# Reshaping a nanobody against an ArsR-type protein

The target was an ArsR-type helix-turn-helix domain-containing protein from a marine sediment metagenome, possibly just one domain of it. Its site combined helices and loops, with hydrophobic side chains among charged ones.

Target sequence: MIEEGNVYNEKIPQEEIEKVIDNAVNTEFVRKLIVSCLKEKPQSCTDIADKIEVPSALVLSHLSYLRRKNIIDVDRVKERVPYYKII

Starting nanobody: QVQLVESGGGLVQAGGSLRLSCAASGRTDSIIFLGWFRQAPGKERDIVAAIHLKLGVTYYADSVKGRFTISRDNAKNTVYLQMNSLKPEDTAVYYCNAAIRIGGGRLGSNSWGQGTQVTVSS

Folding the sequences together gives this model.
Amino acid sequence: MIEEGNVYNEKIPQEEIEKVIDNAVNTEFVRKLIVSCLKEKPQSCTDIADKIEVPSALVLSHLSYLRRKNIIDVDRVKERVPYYKII
Amino acid sequence: QVQLVESGGGLVQAGGSLRLSCAASGRTDSIIFLGWFRQAPGKERDIVAAIHLKLGVTYYADSVKGRFTISRDNAKNTVYLQMNSLKPEDTAVYYCNAAIRIGGGRLGSNSWGQGTQVTVSS
């Protein structure tokens, strides 16, 4: 059975996320804010999103980017929640 | 529900300084980020500097690092852009714009204003 299709169950497309931020806040600024949080201590995506007041889905996309660039990595996983650290 | 008004532009010689002001009114508690942008004729609007109002973390475009400083006066709901060592290439209309909490975990922005003209002569 092909119910809804994966397209409609996917997260917000990356282009729409970047468009919203570019109209209001620069992508590089959000990445700087995330790194600033992690310099204080390892934190989860939700912790960062709450602190910088940015939607967690957007924070997660930037965490993925920063990890691919070897700027951050997972410090530990607690109760299935990853906590990130600066490398 | 948030109004931002730019001021402080003008004509200045290369090497000079100006301070721009962005006065916020209305639902100012909904503002999360505030940024300065500039647009020269025939070019796209580019970010210059930004500040997270609660955390105080700042961002600068490479072209202005070391010359421009963004700051906030909490008592006046005003954000400033101190522009030093101005170059003809800094000539543009300068705008301030904000990222605003709009409910449901989403961000929005206010409409772009008229801006303030900065002209740097050789």

The target's helices supplied Glu28, Phe29, Lys32, Leu33, Lys51 and Ile52, and its loops supplied Val25, Asn26, Glu53, Val54 and Pro55. Numbering runs sequentially along each chain, without an antibody scheme.

All structures and outcomes here were computed, and none was tested experimentally. Each mutant was built on and compared with the reference, the best design so far.

## p.Phe33Glu and p.Gly105Lys

In the nanobody's CDR1 loop, Phe33 lay against target Phe29, Leu33 and Val54, while CDR3's Gly105 grazed target Pro55. The doubly substituted mutant ranked worse. In a shifted pose, Lys105 formed a salt bridge with target Asp50, but Glu33 kept only target Phe29. A charge probably suited this hydrophobic patch poorly.

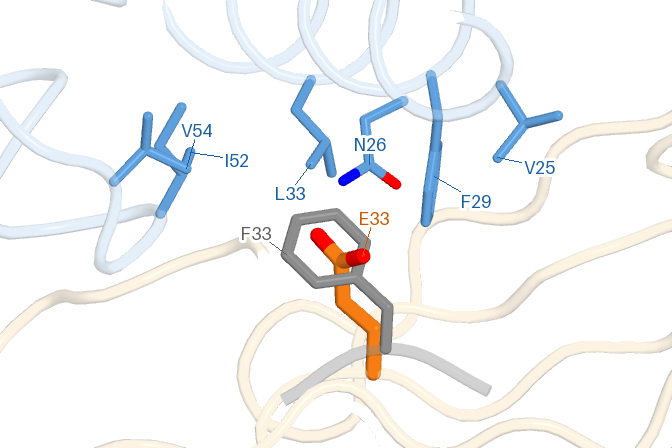
The p.Phe33Glu substitution, with the old side chain gray, the new one orange, and target residues including Phe29, Leu33 and Val54 blue. Here and below, any dashes link polar atoms that lie close in one sampled model; the description keeps to bonds found in a majority of the models.

## p.Phe33Gln, p.Ile51Phe, p.Thr58Leu and p.Tyr59Val

Phe33 changed alongside three CDR2 residues: Ile51 skimmed target Phe29, Thr58's backbone hydrogen-bonded to target Lys32, and Tyr59 covered target Glu28 and Phe29. This mutant ranked far worse. It docked differently, with positions 51 and 58 disengaged, perhaps because two contacting aromatic rings had gone.

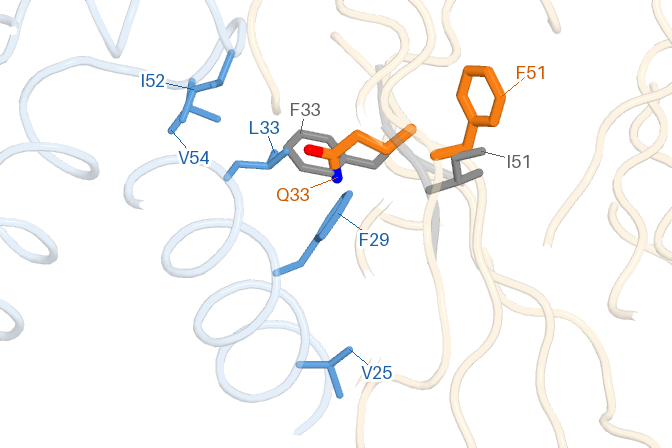
Substitutions p.Phe33Gln and p.Ile51Phe near target Phe29 and Leu33.

## p.Ile32Thr and p.Phe33Tyr

Hydroxyl groups were introduced at Phe33 and its CDR1 neighbor Ile32, which leaned on target Glu53. The mutant was predicted to bind far more weakly. The pose shifted, Thr32 made only glancing contact, and Tyr33 retained just target Phe29. The added polarity may have been costly to bury.

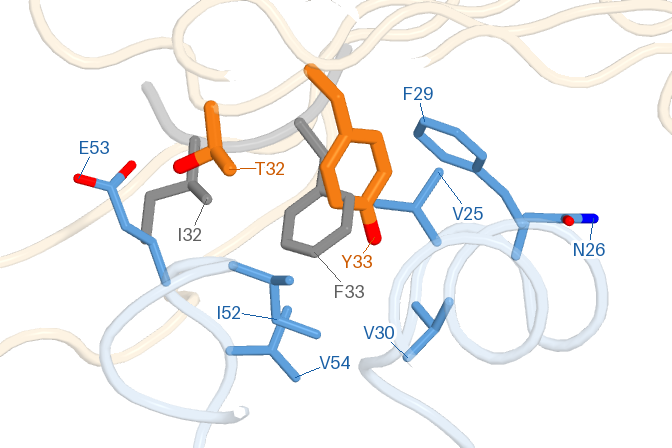
Substitutions p.Phe33Tyr and p.Ile32Thr with target Phe29, Ile52 and Glu53.

## p.His52Glu, p.Thr58Pro, p.Ala99Ser and p.Arg101Gln

In CDR2, His52 touched target Leu33 and hydrogen-bonded to target Ile52's backbone, while Thr58 bonded to target Lys32. In CDR3, Ala99 brushed target Val25 and Arg101 paired with target Glu53. Their replacement underperformed severely in silico. No reliable pose emerged, plausibly because several polar links were disturbed together.

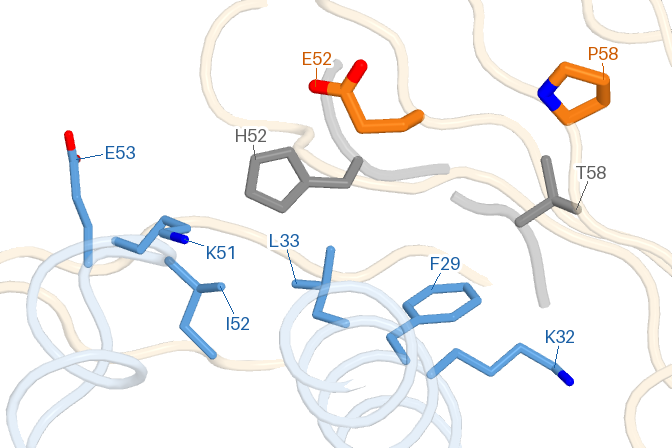
Substitutions p.His52Glu and p.Thr58Pro beside target Lys32, Leu33 and Ile52.

## p.Leu55Tyr, p.Val57Ala, p.Asn97Tyr and p.Ala98Val

CDR2's Leu55 rested on target Lys51 and Ile52, and Val57 on target Lys32 and Leu33. CDR3's Asn97 grazed target Ala24, while Ala98 had no stable partner. The mutant ranked worse. Tyr97 reached target Val25 in a shifted pose, but Ala57 made little contact and Arg101 ceded its salt bridge to binder Lys54. Looser CDR2 packing may have outweighed the gains.

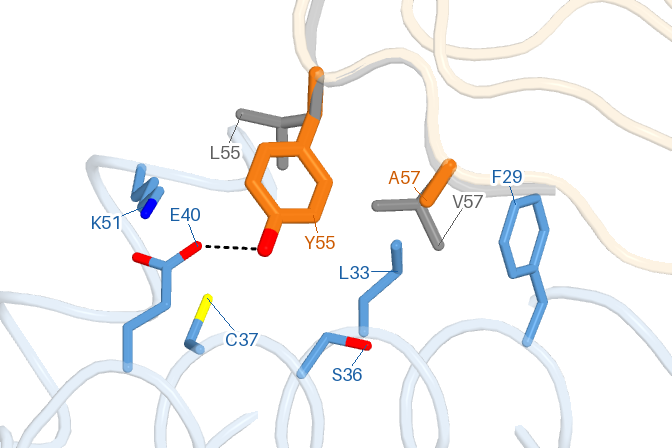
Substitutions p.Leu55Tyr and p.Val57Ala near target Leu33 and Lys51, with the old binder overlaid on the new pose.

## p.Arg106Asn and p.Ser109Ala

Neither Arg106 nor Ser109, both in CDR3, touched the target consistently. Replacing them was predicted to be beneficial, and this mutant became the reference. Asn106 only brushed target Pro55 and Ala109 remained unengaged, but a shift brought binder Phe33 against target Asn26 and binder Asn110 against target Asp22. The benefit may have come indirectly, through loop shape.

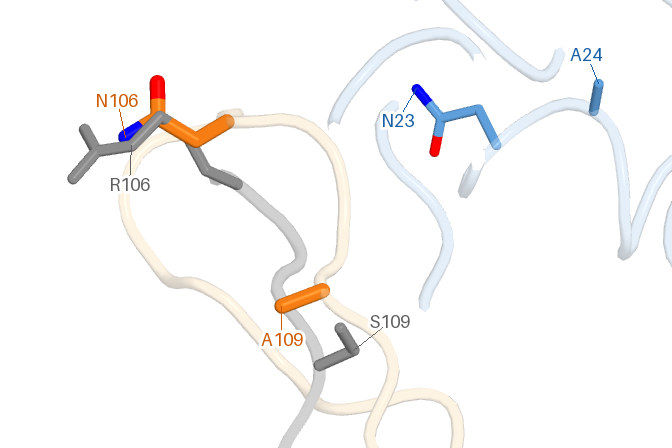
Substitutions p.Ser109Ala and p.Arg106Asn with target Asn23 and Ala24.

## p.Phe33Ser, p.Val57Ile, p.Ala99Val and p.Gly108Ile

Phe33 now spanned target Asn26, Phe29, Val30, Leu33 and Val54, and Val57 met target Lys32, Leu33 and Ser36. In CDR3, Ala99 skimmed target Asn26 and Gly108 lacked a steady partner. The mutant outperformed the reference in silico, and all four substitutions were carried forward.

Ser33 kept only target Phe29, and Ile57 retained valine's partners. In the shifted pose, Val99 met target Val25, Ile108 covered target Val25, Val54 and Pro55, and Asn106 hydrogen-bonded to the target backbone at Ala49 and Val54. A smaller residue 33 may have let the bulkier CDR3 settle in, although no substitution was tested alone.

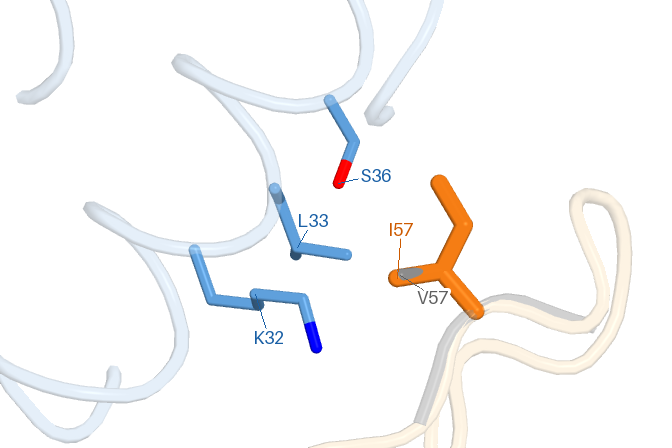
The p.Val57Ile substitution beside target Lys32, Leu33 and Ser36.

## p.Ile32Arg and p.Ile108Leu

Ile32 contacted target Glu53, and Ile108 bridged the target's two loop segments. Exchanging them was predicted to be neutral, so the reference stayed. Arg32 gained a salt bridge to target Glu53 as Arg101 lost its own, Leu108 missed target Val25, and Asn106's hydrogen bonds disappeared. Gains and losses apparently balanced.

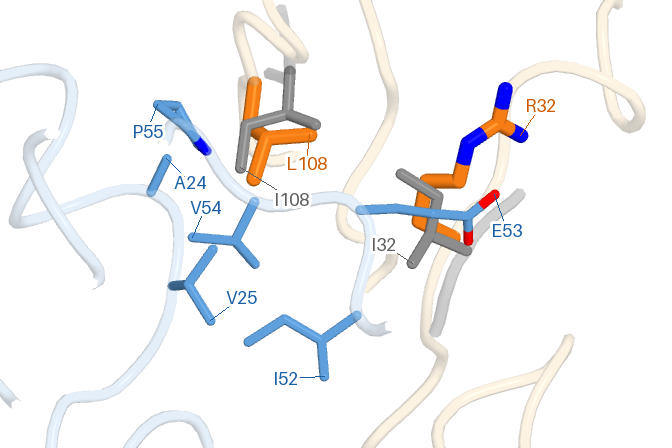
Substitutions p.Ile108Leu and p.Ile32Arg with target Val25, Glu53 and Pro55.

## p.Ile32Val and p.Gly104Pro

Ile32, beside target Glu53, was shortened, and proline replaced CDR3's Gly104, which had no lasting contact. The mutant ranked about the same and was not kept. Val32 still reached target Glu53 and Pro104 stayed unengaged, suggesting tolerance at both positions, although Asn106 lost its bond to target Val54.

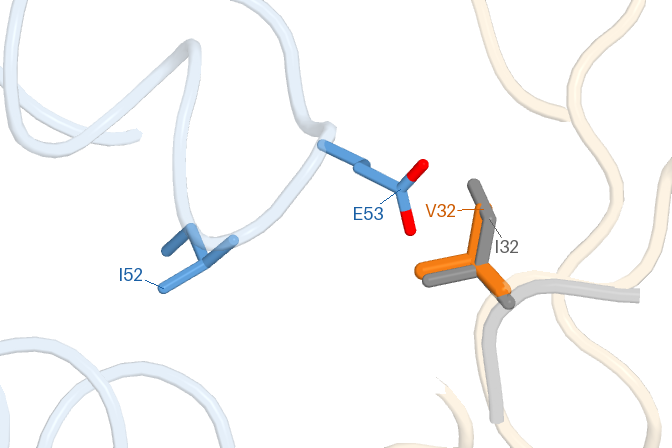
The p.Ile32Val substitution near target Ile52 and Glu53.

## p.Ser33Val and p.Gly105Pro

Ser33 sat against target Phe29, and Gly105 lightly touched target Pro55. This mutant was expected to be a weaker binder. Val33 kept serine's partner, but the pose moved, pulling binder Ile57 and Tyr59 off target Lys32. Either the branched valine or the rigid proline could have displaced the nanobody.

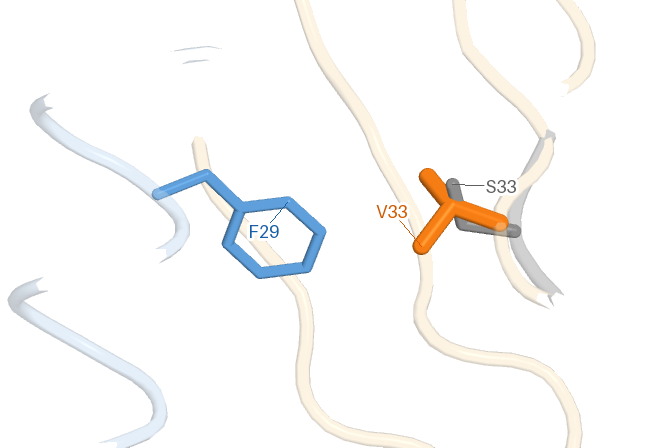
The p.Ser33Val substitution beside target Phe29, with the old binder overlaid on the new pose.

## p.Thr58Val, p.Asn106Gln, p.Ile108Leu and p.Asn110Tyr

Ile108 changed with three hydrogen-bonding residues: Thr58 held target Lys32, Asn106 held target Ala49 and Val54, and CDR3's Asn110 held target Asn23. The mutant ranked worse. Tyr110 found new backbone bonds at target Ala24 and Asn26, but Val58 and Gln106 scarcely reached the target in the shifted pose. Those losses probably outweighed the new bonds.

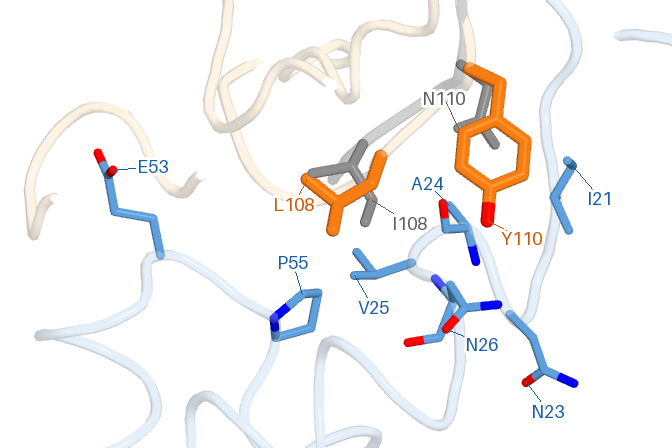
Substitutions p.Ile108Leu and p.Asn110Tyr near target Ala24, Val25 and Pro55, with the old binder overlaid on the new pose.

## p.Leu55Tyr, p.Thr58Arg, p.Asn106Arg and p.Asn110Tyr

Larger residues replaced Leu55, which lay on target Lys51 and Ile52, and the same three hydrogen-bonding residues. The combination was predicted to be strongly deleterious. With no dependable pose, contacts could not explain it, though crowding was one possibility.

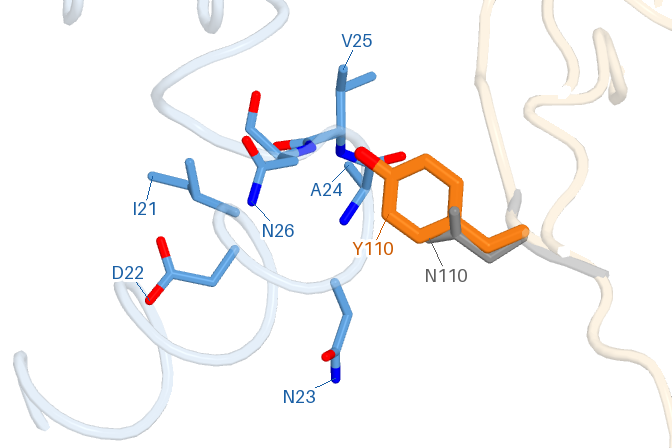
The p.Asn110Tyr substitution near target Asn23 and Ala24, overlaid on the reference pose.

## p.Ile32Leu and p.Arg101Glu

Ile32 and Arg101 both engaged target Glu53, the latter through a salt bridge. The mutant ranked far worse and could not be placed reliably. Because an earlier mutant had lost Arg101's bridge without penalty, repulsion between glutamates seemed a plausible cause, though Leu32 might have contributed.

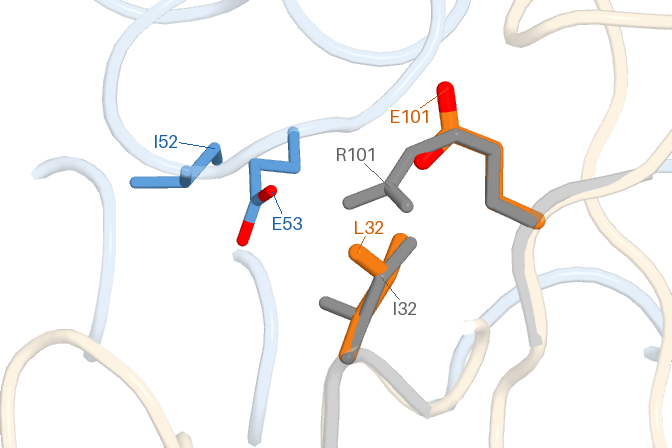
Substitutions p.Ile32Leu and p.Arg101Glu near target Ile52 and Glu53, overlaid on the reference pose.

## p.His52Leu, p.Lys54Arg, p.Ile108Met and p.Asn110Ser

His52 and Asn110 bonded to the target backbone, CDR2's Lys54 skimmed target Lys51 and Glu53, and Ile108 covered the target's hydrophobic loop residues. Predicted binding was far weaker, and the pose was uncertain. Leucine cannot reproduce histidine's side-chain hydrogen bond, which may have been part of the cost.

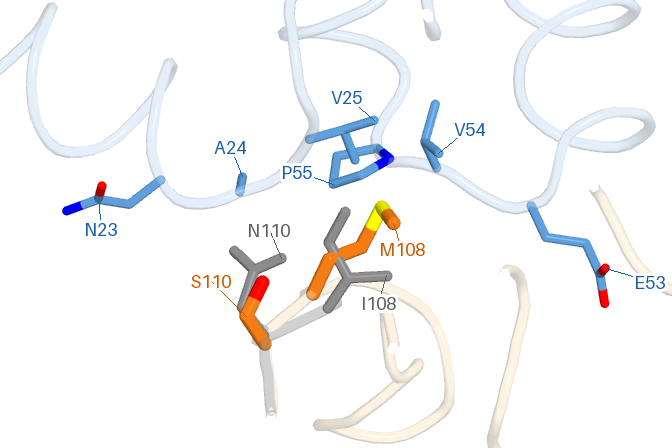
Substitutions p.Ile108Met and p.Asn110Ser near target Asn23, Val25 and Val54, overlaid on the reference pose.

## p.Ile51Ser, p.Lys54Gln, p.Leu55Asp and p.Tyr59Asn

Within CDR2, Ile51 and Lys54 made glancing contacts, Leu55 met target Lys51 and Ile52, and Tyr59 lay across target Glu28, Phe29 and Lys32. The mutant underperformed heavily in silico. No convincing pose was found, perhaps because small polar residues stripped away much of the loop's hydrophobic surface.

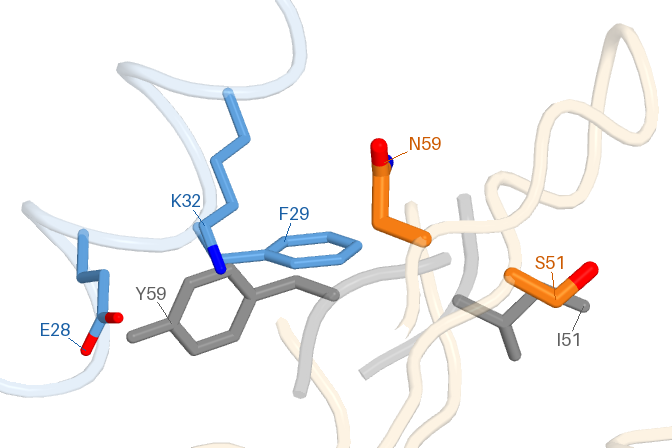
Substitutions p.Tyr59Asn and p.Ile51Ser with target Glu28, Phe29 and Lys32.

## p.Ser33Asn and p.Asn110Phe

Ser33 touched target Phe29, while Asn110 bonded to target Asn23's backbone. This mutant was expected to be a much weaker binder. Asn33 kept serine's contact, but Phe110 traded the hydrogen bond for packing against target Ile21. Added bulk at either position may have driven the shift that separated Ile108 from target Val54 and Ile57 from target Ser36.

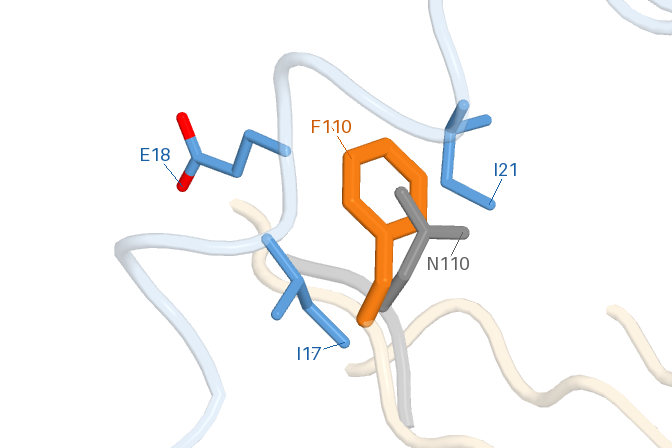
The p.Asn110Phe substitution near target Ile17, Glu18 and Ile21, with the old binder overlaid on the new pose.

## p.Leu55Phe and p.Ile57Leu

Leu55 rested against target Lys51 and Ile52, and Ile57 against target Lys32, Leu33 and Ser36. The pair of substitutions ranked far worse, leaving no trustworthy pose. Both preserved hydrophobicity, which suggested that shape mattered in this part of CDR2.

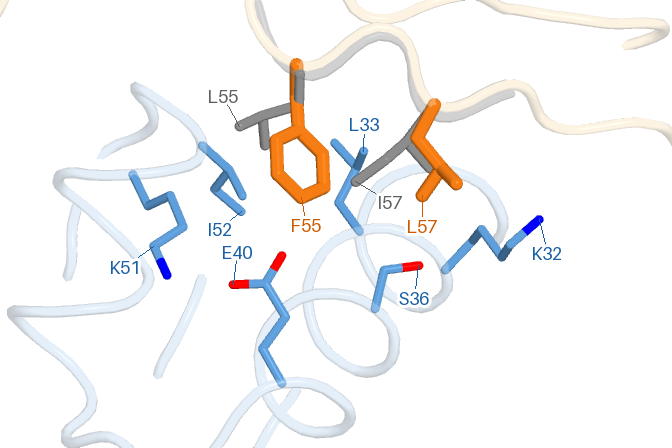
Substitutions p.Ile57Leu and p.Leu55Phe near target Leu33, Ser36 and Ile52, overlaid on the reference pose.

## p.Ile32Thr and p.Ile102Val

Ile32 leaned on target Glu53, whereas CDR3's Ile102 had no regular partner. The substitutions were predicted to be neutral and were not retained. Thr32 preserved the contact and Val102 stayed unengaged. A new hydrogen bond from binder His52 to target Glu53 perhaps offset the loss of Asn106's bonds.

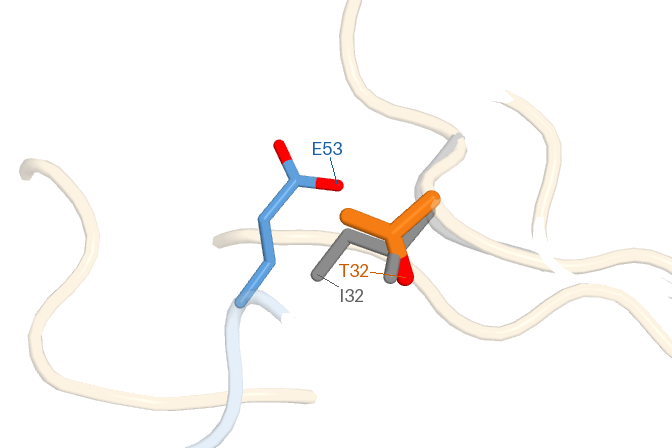
The p.Ile32Thr substitution beside target Glu53, with the old binder overlaid on the new pose.

## p.Ile51Leu, p.Leu55Arg, p.Tyr59Phe and p.Ile108Phe

Ile51 grazed target Phe29, Leu55 and Tyr59 lay on the target's helices, and Ile108 covered its loops. The mutant was predicted to bind far more weakly. Leu51 and Phe59 kept the old contacts, and Arg55 gained a salt bridge with target Glu40. However, Phe108 missed target Val25 and Val54, and Asn106 lost its hydrogen bonds, so a poorer CDR3 fit may have contributed.

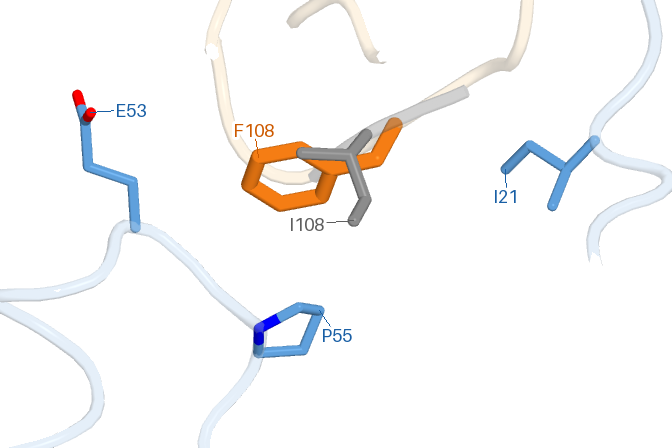
The p.Ile108Phe substitution near target Ile21, Glu53 and Pro55, with the old binder overlaid on the new pose.

## The final design and what this target wants

The best design combined p.Arg106Asn and p.Ser109Ala with p.Phe33Ser, p.Val57Ile, p.Ala99Val and p.Gly108Ile. It ranked far better than the start and had a confidently predicted interface.

Final nanobody: QVQLVESGGGLVQAGGSLRLSCAASGRTDSIISLGWFRQAPGKERDIVAAIHLKLGITYYADSVKGRFTISRDNAKNTVYLQMNSLKPEDTAVYYCNAVIRIGGGNLIANSWGQGTQVTVSS

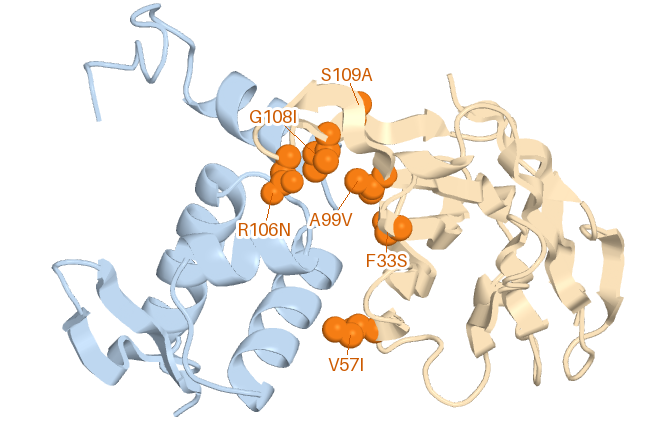
The final complex, with the target pale blue, the binder pale orange, and side chains that differ from the start as orange spheres.

Against the target's helices, the predictions favored aliphatic Leu55 and Ile57, an aromatic residue 59 over target Phe29, and hydrogen bonds from His52 and Thr58's backbone. Against its loops, they favored branched, hydrophobic Val99 and Ile108, short amides at 106 and 110 to reach the target backbone, and a positive charge near target Glu53. Framework Phe37 and Ile47 added packing against target Asn26.

Binder position 33 did best as a small serine, though only tested alongside the bulkier CDR3, while position 32 tolerated valine, threonine and arginine. Because substitutions always came in groups, individual preferences remained inferences. Overall, the predictions argued against acidic residues at binder positions 33 and 101, replacing His52 or Leu55, and aromatic rings at 108 or 110. They also favored preserving existing packing over trading it for a new salt bridge.